# Side-chain swaps in a nanobody against a bacterial ferredoxin-type protein

The target is a bacterial 2Fe-2S ferredoxin-type domain-containing protein.

Target sequence: MAVHKVTFLPMNITVEVDDEKYPLADHGLAGSLLDIALANDIHLEHNCGGNCACTTCHVVVKEGEDNLSEMQPDEEDRLDTAEGLTIHSRLGCQAVVRGDVVVEIPK

Starting nanobody, numbered sequentially along the chain: QLQLVESGGGLVQAGGSMRLSCAASGSPTLKTKGWHRQAPGKQRELVAAIVGEETPYDDSVKGRFTISRDNTKNTVYLQMNSLKVEDTAVYYCARVRIRDLSLADYWGQGTQVTVSS

Structure prediction before any mutation:
């Protein structure tokens, strides 16, 4: 049983995440930043429903980038279209949390 | 699919300037593009990249090279000033990987830049 601290900025909300308690959600991969955000009433846009078909779940990783699942080619291709793209960007629906992480939801 | 076509290479005297162009087709907008180069007998190395608003450069070219883009032409440029003989290489346009700019998914065929003393 592993518990991780996931912090969402700018609202500065930290959620404790138990890997075994986040089942596959209807929105994003199980245990993804989107899954966690929605389960904890944190607003994160997901216009495509968390299916890697839009960029509205775009987040910028501030800390713990190595604690997220490896970015896959389809996520990377989709991210290339995001407004505000940075070298620390991820799609919240695809980035599965594996340890402590701090992310910022862009405006 | 995505095609990257470099142009602008050639022979230039040391101290001179040259601008490389990379036209992208098959995708209307690329926000992650970069230039790599491979000198004879050396490994391919990142020169410069554009990732959204960020433009990281290799230390060896900072202050001399400038990467820019024109989204209306889907084209990325590398302006090379104060060229040195050690800048001689084949320059490749690439769609660089966001997580590791030394890697790329798509490469152009390359354009030779030769700097003579």
């Amino acid at each position: 049983m592993a518990v991780h601290k996931v912090t969402f900025l700018p609202m500065n909300i930290t959620v404790e995440v138990d890997d075994e308690k986040y089942p596959l959600a209807d929105h994003g991969l199980a245990g993804s930043l989107l899954d966690i955000a929605l389960a904890n009433d944190i607003h994160l846009e997901h216009n495509c429903g968390g299916n890697c078909a839009c960029t509205t779940c775009h987040v910028v990783v501030k800390e713990g980038e190595d604690n997220l699942s490896e970015m896959q080619p389809d996520e990377e291709d989709r991210l290339d279209t995001a407004e505000g793209l940075t070298i620390h960007s991820r799609l919240g629906c695809q980035a599965v949390v594996r340890g402590d992480v701090v992310v910022e939801i862009p405006k | 699919q995505l095609q990257l076509v470099e142009s602008g290479g050639g022979l230039v005297q040391a101290g001179g300037s040259m601008r490389l162009s990379c036209a992208a087709s098959g995708s209307p907008t690329l926000k992650t593009k970069g230039w790599h180069r491979q000198a004879p007998g050396k490994q391919r190395e990142l020169v410069a990249a554009i990732v959204g608003e960020e433009t990281p450069y290799d230390d060896s070219v900072k202050g001399r090279f400038t990467i820019s883009r024109d989204n209306t032409k889907n084209t990325v440029y590398l302006q090379m000033n104060s060229l040195k003989v050690e800048d001689t290489a084949v320059y490749y346009c690439a769609r660089v990987r966001i997580r590791d700019l030394s890697l790329a998914d798509y490469w152009g065929q390359g354009t030779q830049v030769t700097v003579s003393s």

All structures here, and the effect of every swap, come from computational prediction rather than measurement.

## 1. T32N/E54R/R95Y/I98Y

In the binder, T32 (CDR1) hydrogen-bonds to target D80, E54 (CDR2) to the backbone of target I87, and R95 (CDR3) forms a salt bridge with target D77. Binder I98 (CDR3) rests against target E76, L79, L85 and I87. What follows from T32N/E54R/R95Y/I98Y?

Prediction: Predicted affinity falls, and the starting design remains the baseline. The mutant cannot be placed reliably on the target, and no single swap can be blamed.

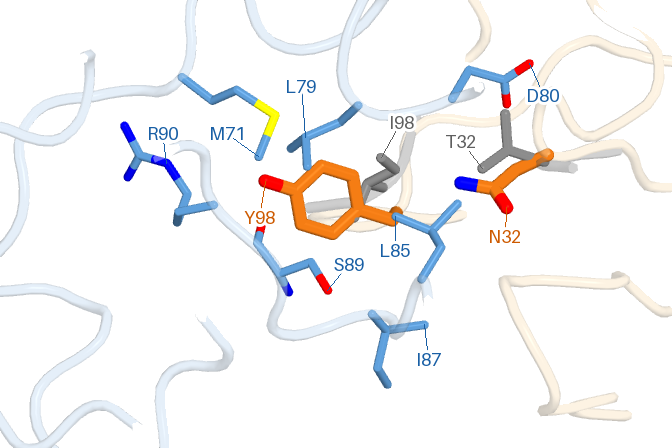
I98Y and T32N, laid onto the starting pose, with old side chains gray, new ones orange and target residues, including L79, D80, L85 and I87, blue. These views use one predicted model apiece and draw its polar contacts as dashes; some don't hold up in repeat predictions, and the text doesn't count them.

## 2. I98L

Binder I98 sits among nonpolar target side chains while its backbone hydrogen-bonds to target E76. Does its isomer, leucine, make a difference?

Prediction: Predicted affinity is about the same, so the baseline keeps I98. Leucine retains the hydrogen bond and meets target M71, L79 and L85, but no longer packs against E76 or I87. The exchanged contacts may roughly cancel.

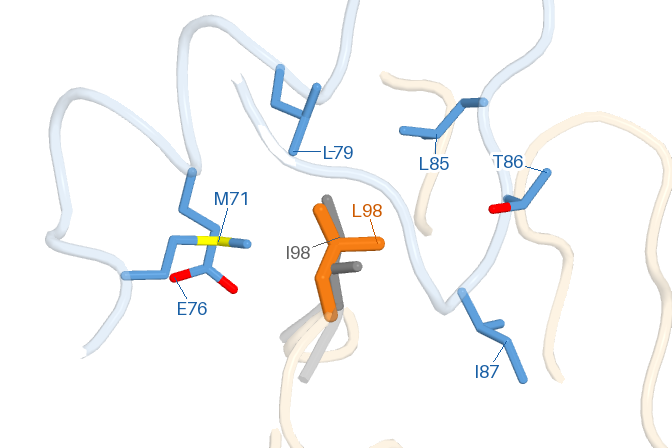
I98L beside target M71, E76, L79, L85 and I87.

## 3. T32S

Binder T32 presses against D80 on the target helix and hydrogen-bonds to it through both backbone and side chain. What happens when serine keeps the hydroxyl but drops the methyl group?

Prediction: Predicted affinity rises, and T32S enters the baseline. S32 keeps the hydrogen bonds without pressing on target D80. Binder I98 now touches target D80 instead of I87, and binder R99 gains packing and a backbone hydrogen bond with target E76. Removing the methyl may let CDR3 settle closer to the helix.

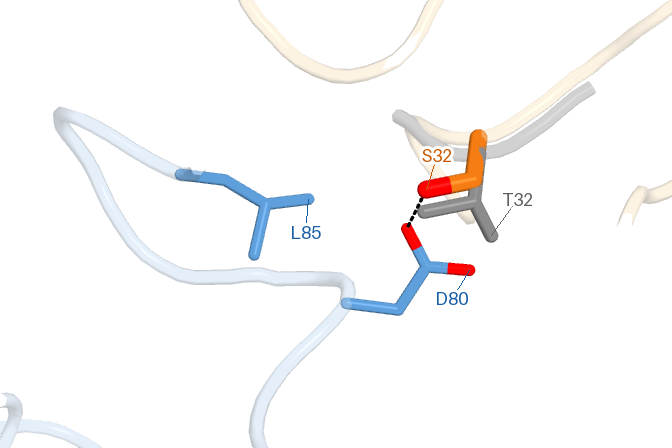
T32S with target D80 and L85.

## 4. E54R

Binder E54 lies along a target loop, touching T86 and hydrogen-bonding to the backbone of I87. How does a charge reversal fare on this generally acidic target?

Prediction: The result is a predicted loss, with no dependable bound arrangement, and E54 stays. A likely reason is that glutamate can accept a hydrogen bond from a backbone NH, whereas the arginine side chain cannot.

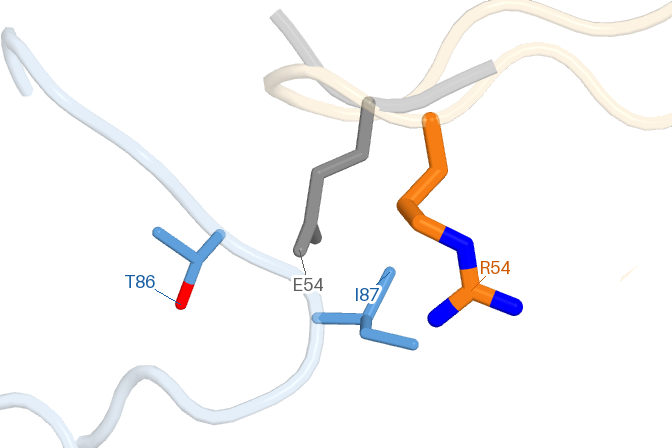
E54R next to target T86 and I87.

## 5. T29S/S32R/R95S/I98W

Binder T29 has no steady partner, S32 hydrogen-bonds to target D80, R95 pairs with target D77 and D80, and I98 touches target L79, D80 and L85. What comes of serines at 29 and 95, arginine at 32 and tryptophan at 98?

Prediction: Predicted affinity decreases sharply, and the baseline stands. The modelled complex is too uncertain to interpret. Crowding at 32 and 98 and the removal of R95's charge are plausible causes, but they cannot be separated here.

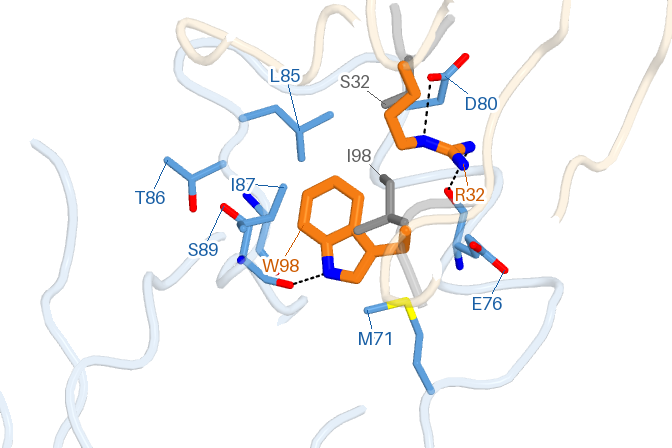
I98W and S32R among target M71, E76, D80, L85 and I87.

## 6. G52K

Binder G52, in CDR2, only grazes target L85. What does a long, positively charged lysine do here?

Prediction: A large predicted loss follows, so glycine is retained. No trustworthy placement emerges. There may be no room for lysine, or CDR2 may need a backbone shape that glycine adopts easily. A residue can evidently matter while making very little contact.

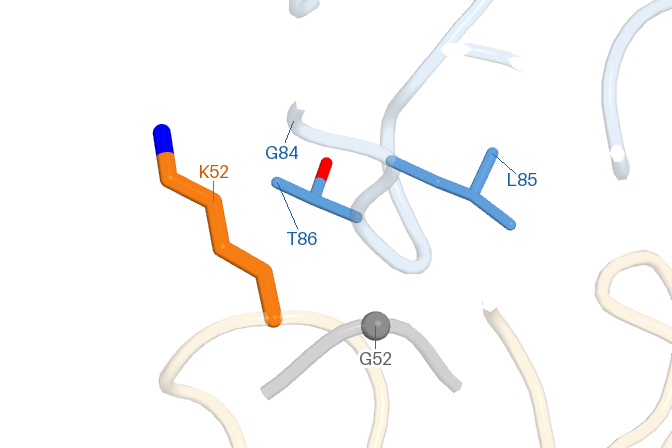
G52K near target G84, L85 and T86.

## 7. S32E/V51L/E54I/R95Y

Binder S32 and R95 both engage target D80, and R95 also reaches target D77. In CDR2, V51 meets target L85 and I87, while E54 meets target T86 and I87. How does S32E/V51L/E54I/R95Y compare?

Prediction: Predicted affinity falls steeply, and none of these swaps is kept. Without a reliable structure, the explanation is tentative: the mutant puts an acid near target D80 and removes both R95's positive charge and E54's hydrogen-bond acceptor.

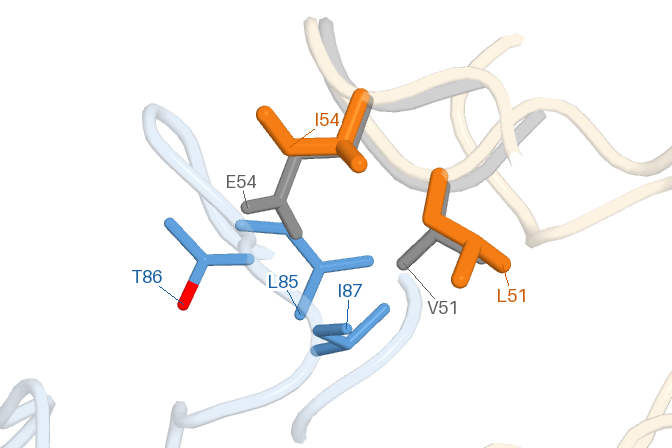
E54I and V51L, overlaid on the baseline pose, with target L85, T86 and I87.

## 8. I98L

With S32 in the baseline, binder I98 contacts target L79, D80 and L85, and its backbone bonds to target E76. What does leucine do in this setting?

Prediction: Predicted affinity increases greatly, and L98 is carried forward. It preserves those contacts and adds packing against target M71 and E76, while binder L101 reaches target I87. This sequence differs from mutant 2 only by T32S, so the benefit depends on that swap. Perhaps the smaller serine allows a fit that leucine's shape can exploit.

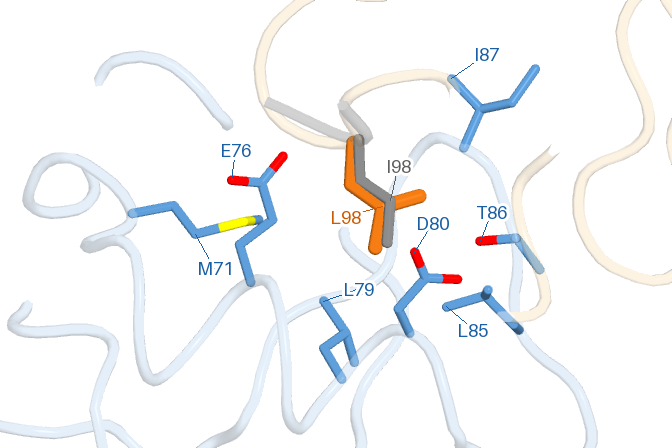
I98L surrounded by target M71, E76, L79, D80 and L85.

## 9. P28E/L30Y/P56F/D100N

Binder L30 (CDR1) leans on target D77, and P56 (CDR2) on target I87. Binder P28 and D100 have no consistent contact. What results from aromatic rings at 30 and 56, together with P28E and D100N?

Prediction: This mutant brings a predicted gain and becomes the baseline. Y30 spreads across target D77, D80 and T81, F56 stays against target I87, and binder R99 regains a backbone bond to target E76. E28 merely brushes target T81, and N100 still lacks a steady partner. Tyrosine's broader coverage may help, though the credit belongs to the set.

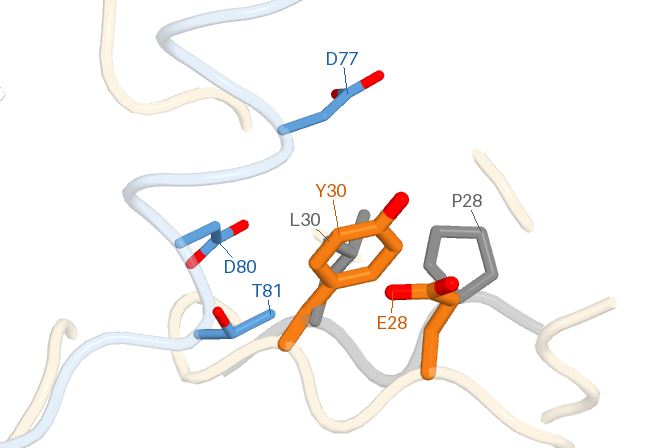
L30Y and P28E with target D77, D80 and T81.

## 10. L98Y

Binder L98 nestles among target E76, L79, D80 and L85, with a backbone hydrogen bond to E76. How does this site respond to an aromatic ring?

Prediction: The predicted loss is large, and leucine stays. Tyrosine touches target M71 and I87, among others, but gives up target L79 and the backbone bond. Binder R99's salt bridge moves from target E76 to E65, and binder L101 leaves target I87. The ring probably displaces CDR3 because it is too bulky for leucine's place.

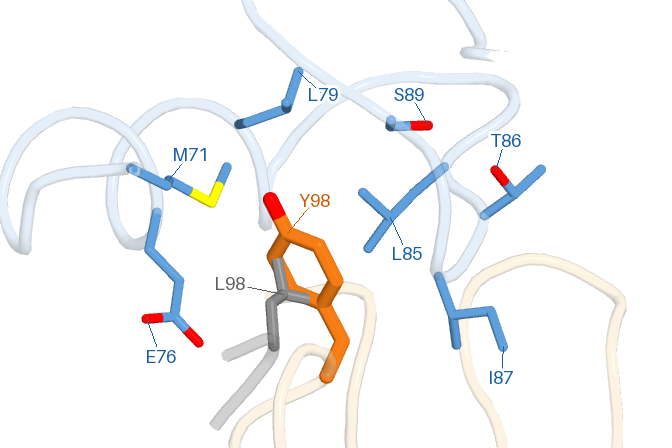
L98Y amid target M71, E76, L79, L85 and I87.

## 11. E28S/T29I/K33L/L103E

Binder E28 and T29 skim the target helix around T81, while binder K33 and L103 make no lasting contact with the target. Does E28S/T29I/K33L/L103E matter?

Prediction: Predicted affinity decreases, leaving the baseline as it is. The new side chains engage the target as little as the old ones. Yet binder E54 loses target T86 and I87, and binder L98 loses target D80. This suggests an indirect effect on loop positioning, with the responsible swap unknown.

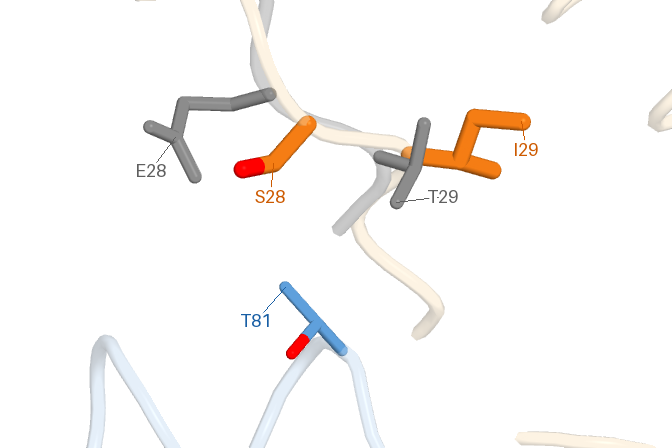
T29I and E28S near target T81.

## 12. L101I

Binder L101, in CDR3, lies against target I87. What if its branch moves closer to the backbone, as in isoleucine?

Prediction: Predicted affinity holds roughly steady, and L101 remains. Isoleucine makes only glancing contact with target I87, so close packing here seems to contribute little.

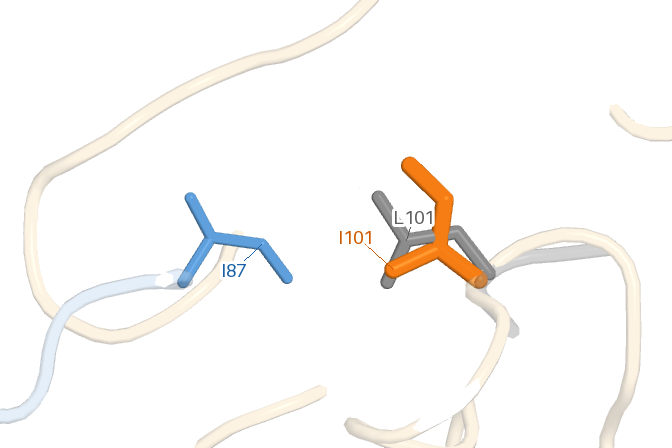
L101I beside target I87.

## 13. T29D

Binder T29, in CDR1, has only faint contact with target D80 and T81. Does a negative charge here register?

Prediction: There is little predicted change, and the swap is not adopted. D29 stays at the margin, presumably too peripheral for its charge to count. Binder K31 gains a hydrogen bond to the backbone of target T81 without evident benefit.

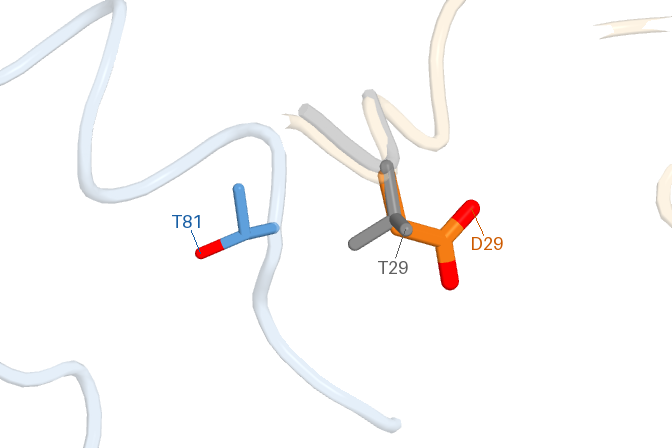
T29D with target T81.

## 14. Y30G

Binder Y30 covers target D77, D80 and T81. What happens when its side chain is removed altogether?

Prediction: Predicted affinity falls, so the baseline keeps tyrosine. Glycine scarcely reaches target D80, and binder R95 loses its salt bridge to that residue. The ring likely supplies packing and helps keep the neighboring charge pair aligned, and glycine may also loosen CDR1.

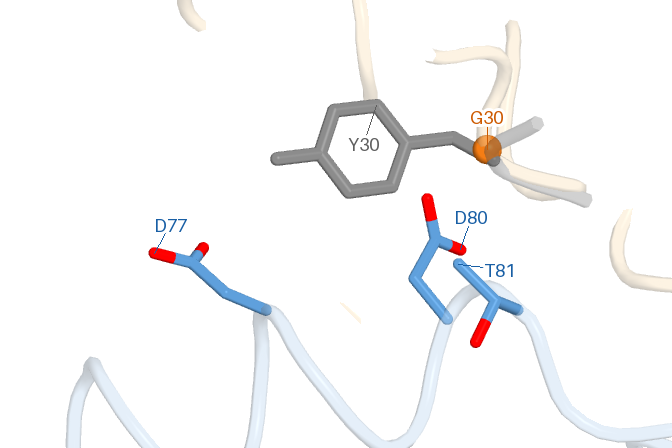
Y30G against target D77, D80 and T81.

## 15. T29Q

Binder T29 sits just at the edge of target D80 and T81. What does the longer, neutral glutamine do?

Prediction: Predicted affinity is essentially unchanged, and T29 stays. Glutamine is just as loosely engaged, and binder K31 loses its packing against target D80 at no apparent cost. As with aspartate, the position seems to tolerate a different polar side chain.

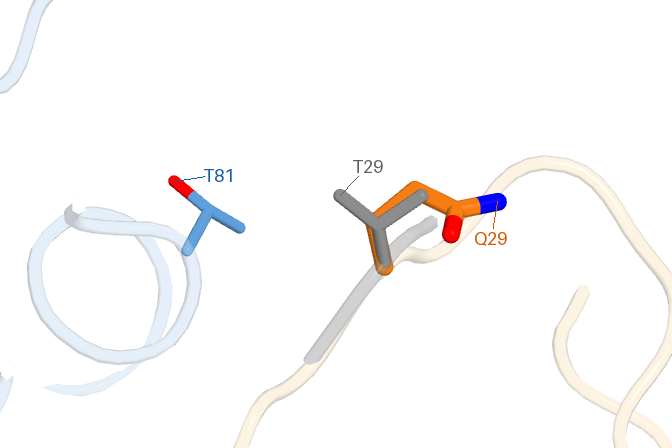
T29Q next to target T81.

## 16. Y30R/F56L/L98Y/R99Y

Binder Y30 lies on the target helix, F56 on target I87, and L98 between the helix and target L85. Binder R99 touches target M71 and forms a salt bridge with target E76. Where does Y30R/F56L/L98Y/R99Y lead?

Prediction: Predicted affinity falls far below the baseline, which is retained. No reliable complex emerges. L98Y alone gives a large predicted loss in mutant 10 and could be enough here, leaving the other swaps' effects unresolved.

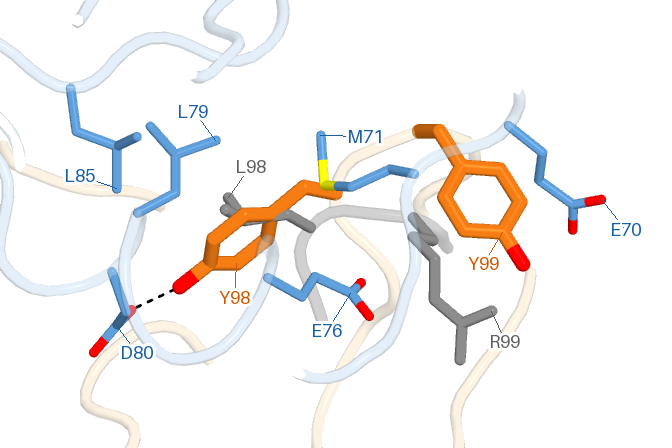
L98Y and R99Y with target M71, E76, L79, D80 and L85.

## What the predictions favor

The best design is mutant 9, which carries P28E/L30Y/T32S/P56F/I98L/D100N relative to the start. Its predicted affinity is far higher, and its interface is modelled with confidence.

Final sequence: QLQLVESGGGLVQAGGSMRLSCAASGSETYKSKGWHRQAPGKQRELVAAIVGEETFYDDSVKGRFTISRDNTKNTVYLQMNSLKVEDTAVYYCARVRLRNLSLADYWGQGTQVTVSS

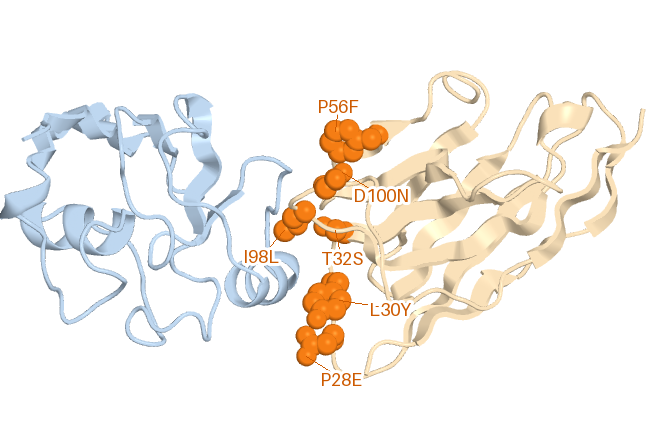
The whole final complex, with the target pale blue, the binder pale orange and side chains that differ from the start as orange spheres.

Against the target's acidic helix, the predictions favor hydrogen bonds and positive charge. Binder R95, R97 and R99 form salt bridges across target E76, D77 and D80, although none is swapped alone. Target D80 is also held by the backbone of binder K31, a small hydroxyl side chain at binder position 32 and a broad tyrosine at 30.

Against the target's nonpolar L79 and L85, they favor leucine at binder position 98, paired with S32. Along the target loop from L85 to I87, binder V51, F56 and L101 supply nonpolar contact, E54 accepts a backbone hydrogen bond, and position 52 stays glycine.

Polar swaps at binder position 29 and L101I make little predicted difference. The predictions argue against tyrosine at 98, lysine at 52, arginine at 54 and glycine at 30, and, with less certainty about the cause, against combinations that enlarge residue 32 while removing R95.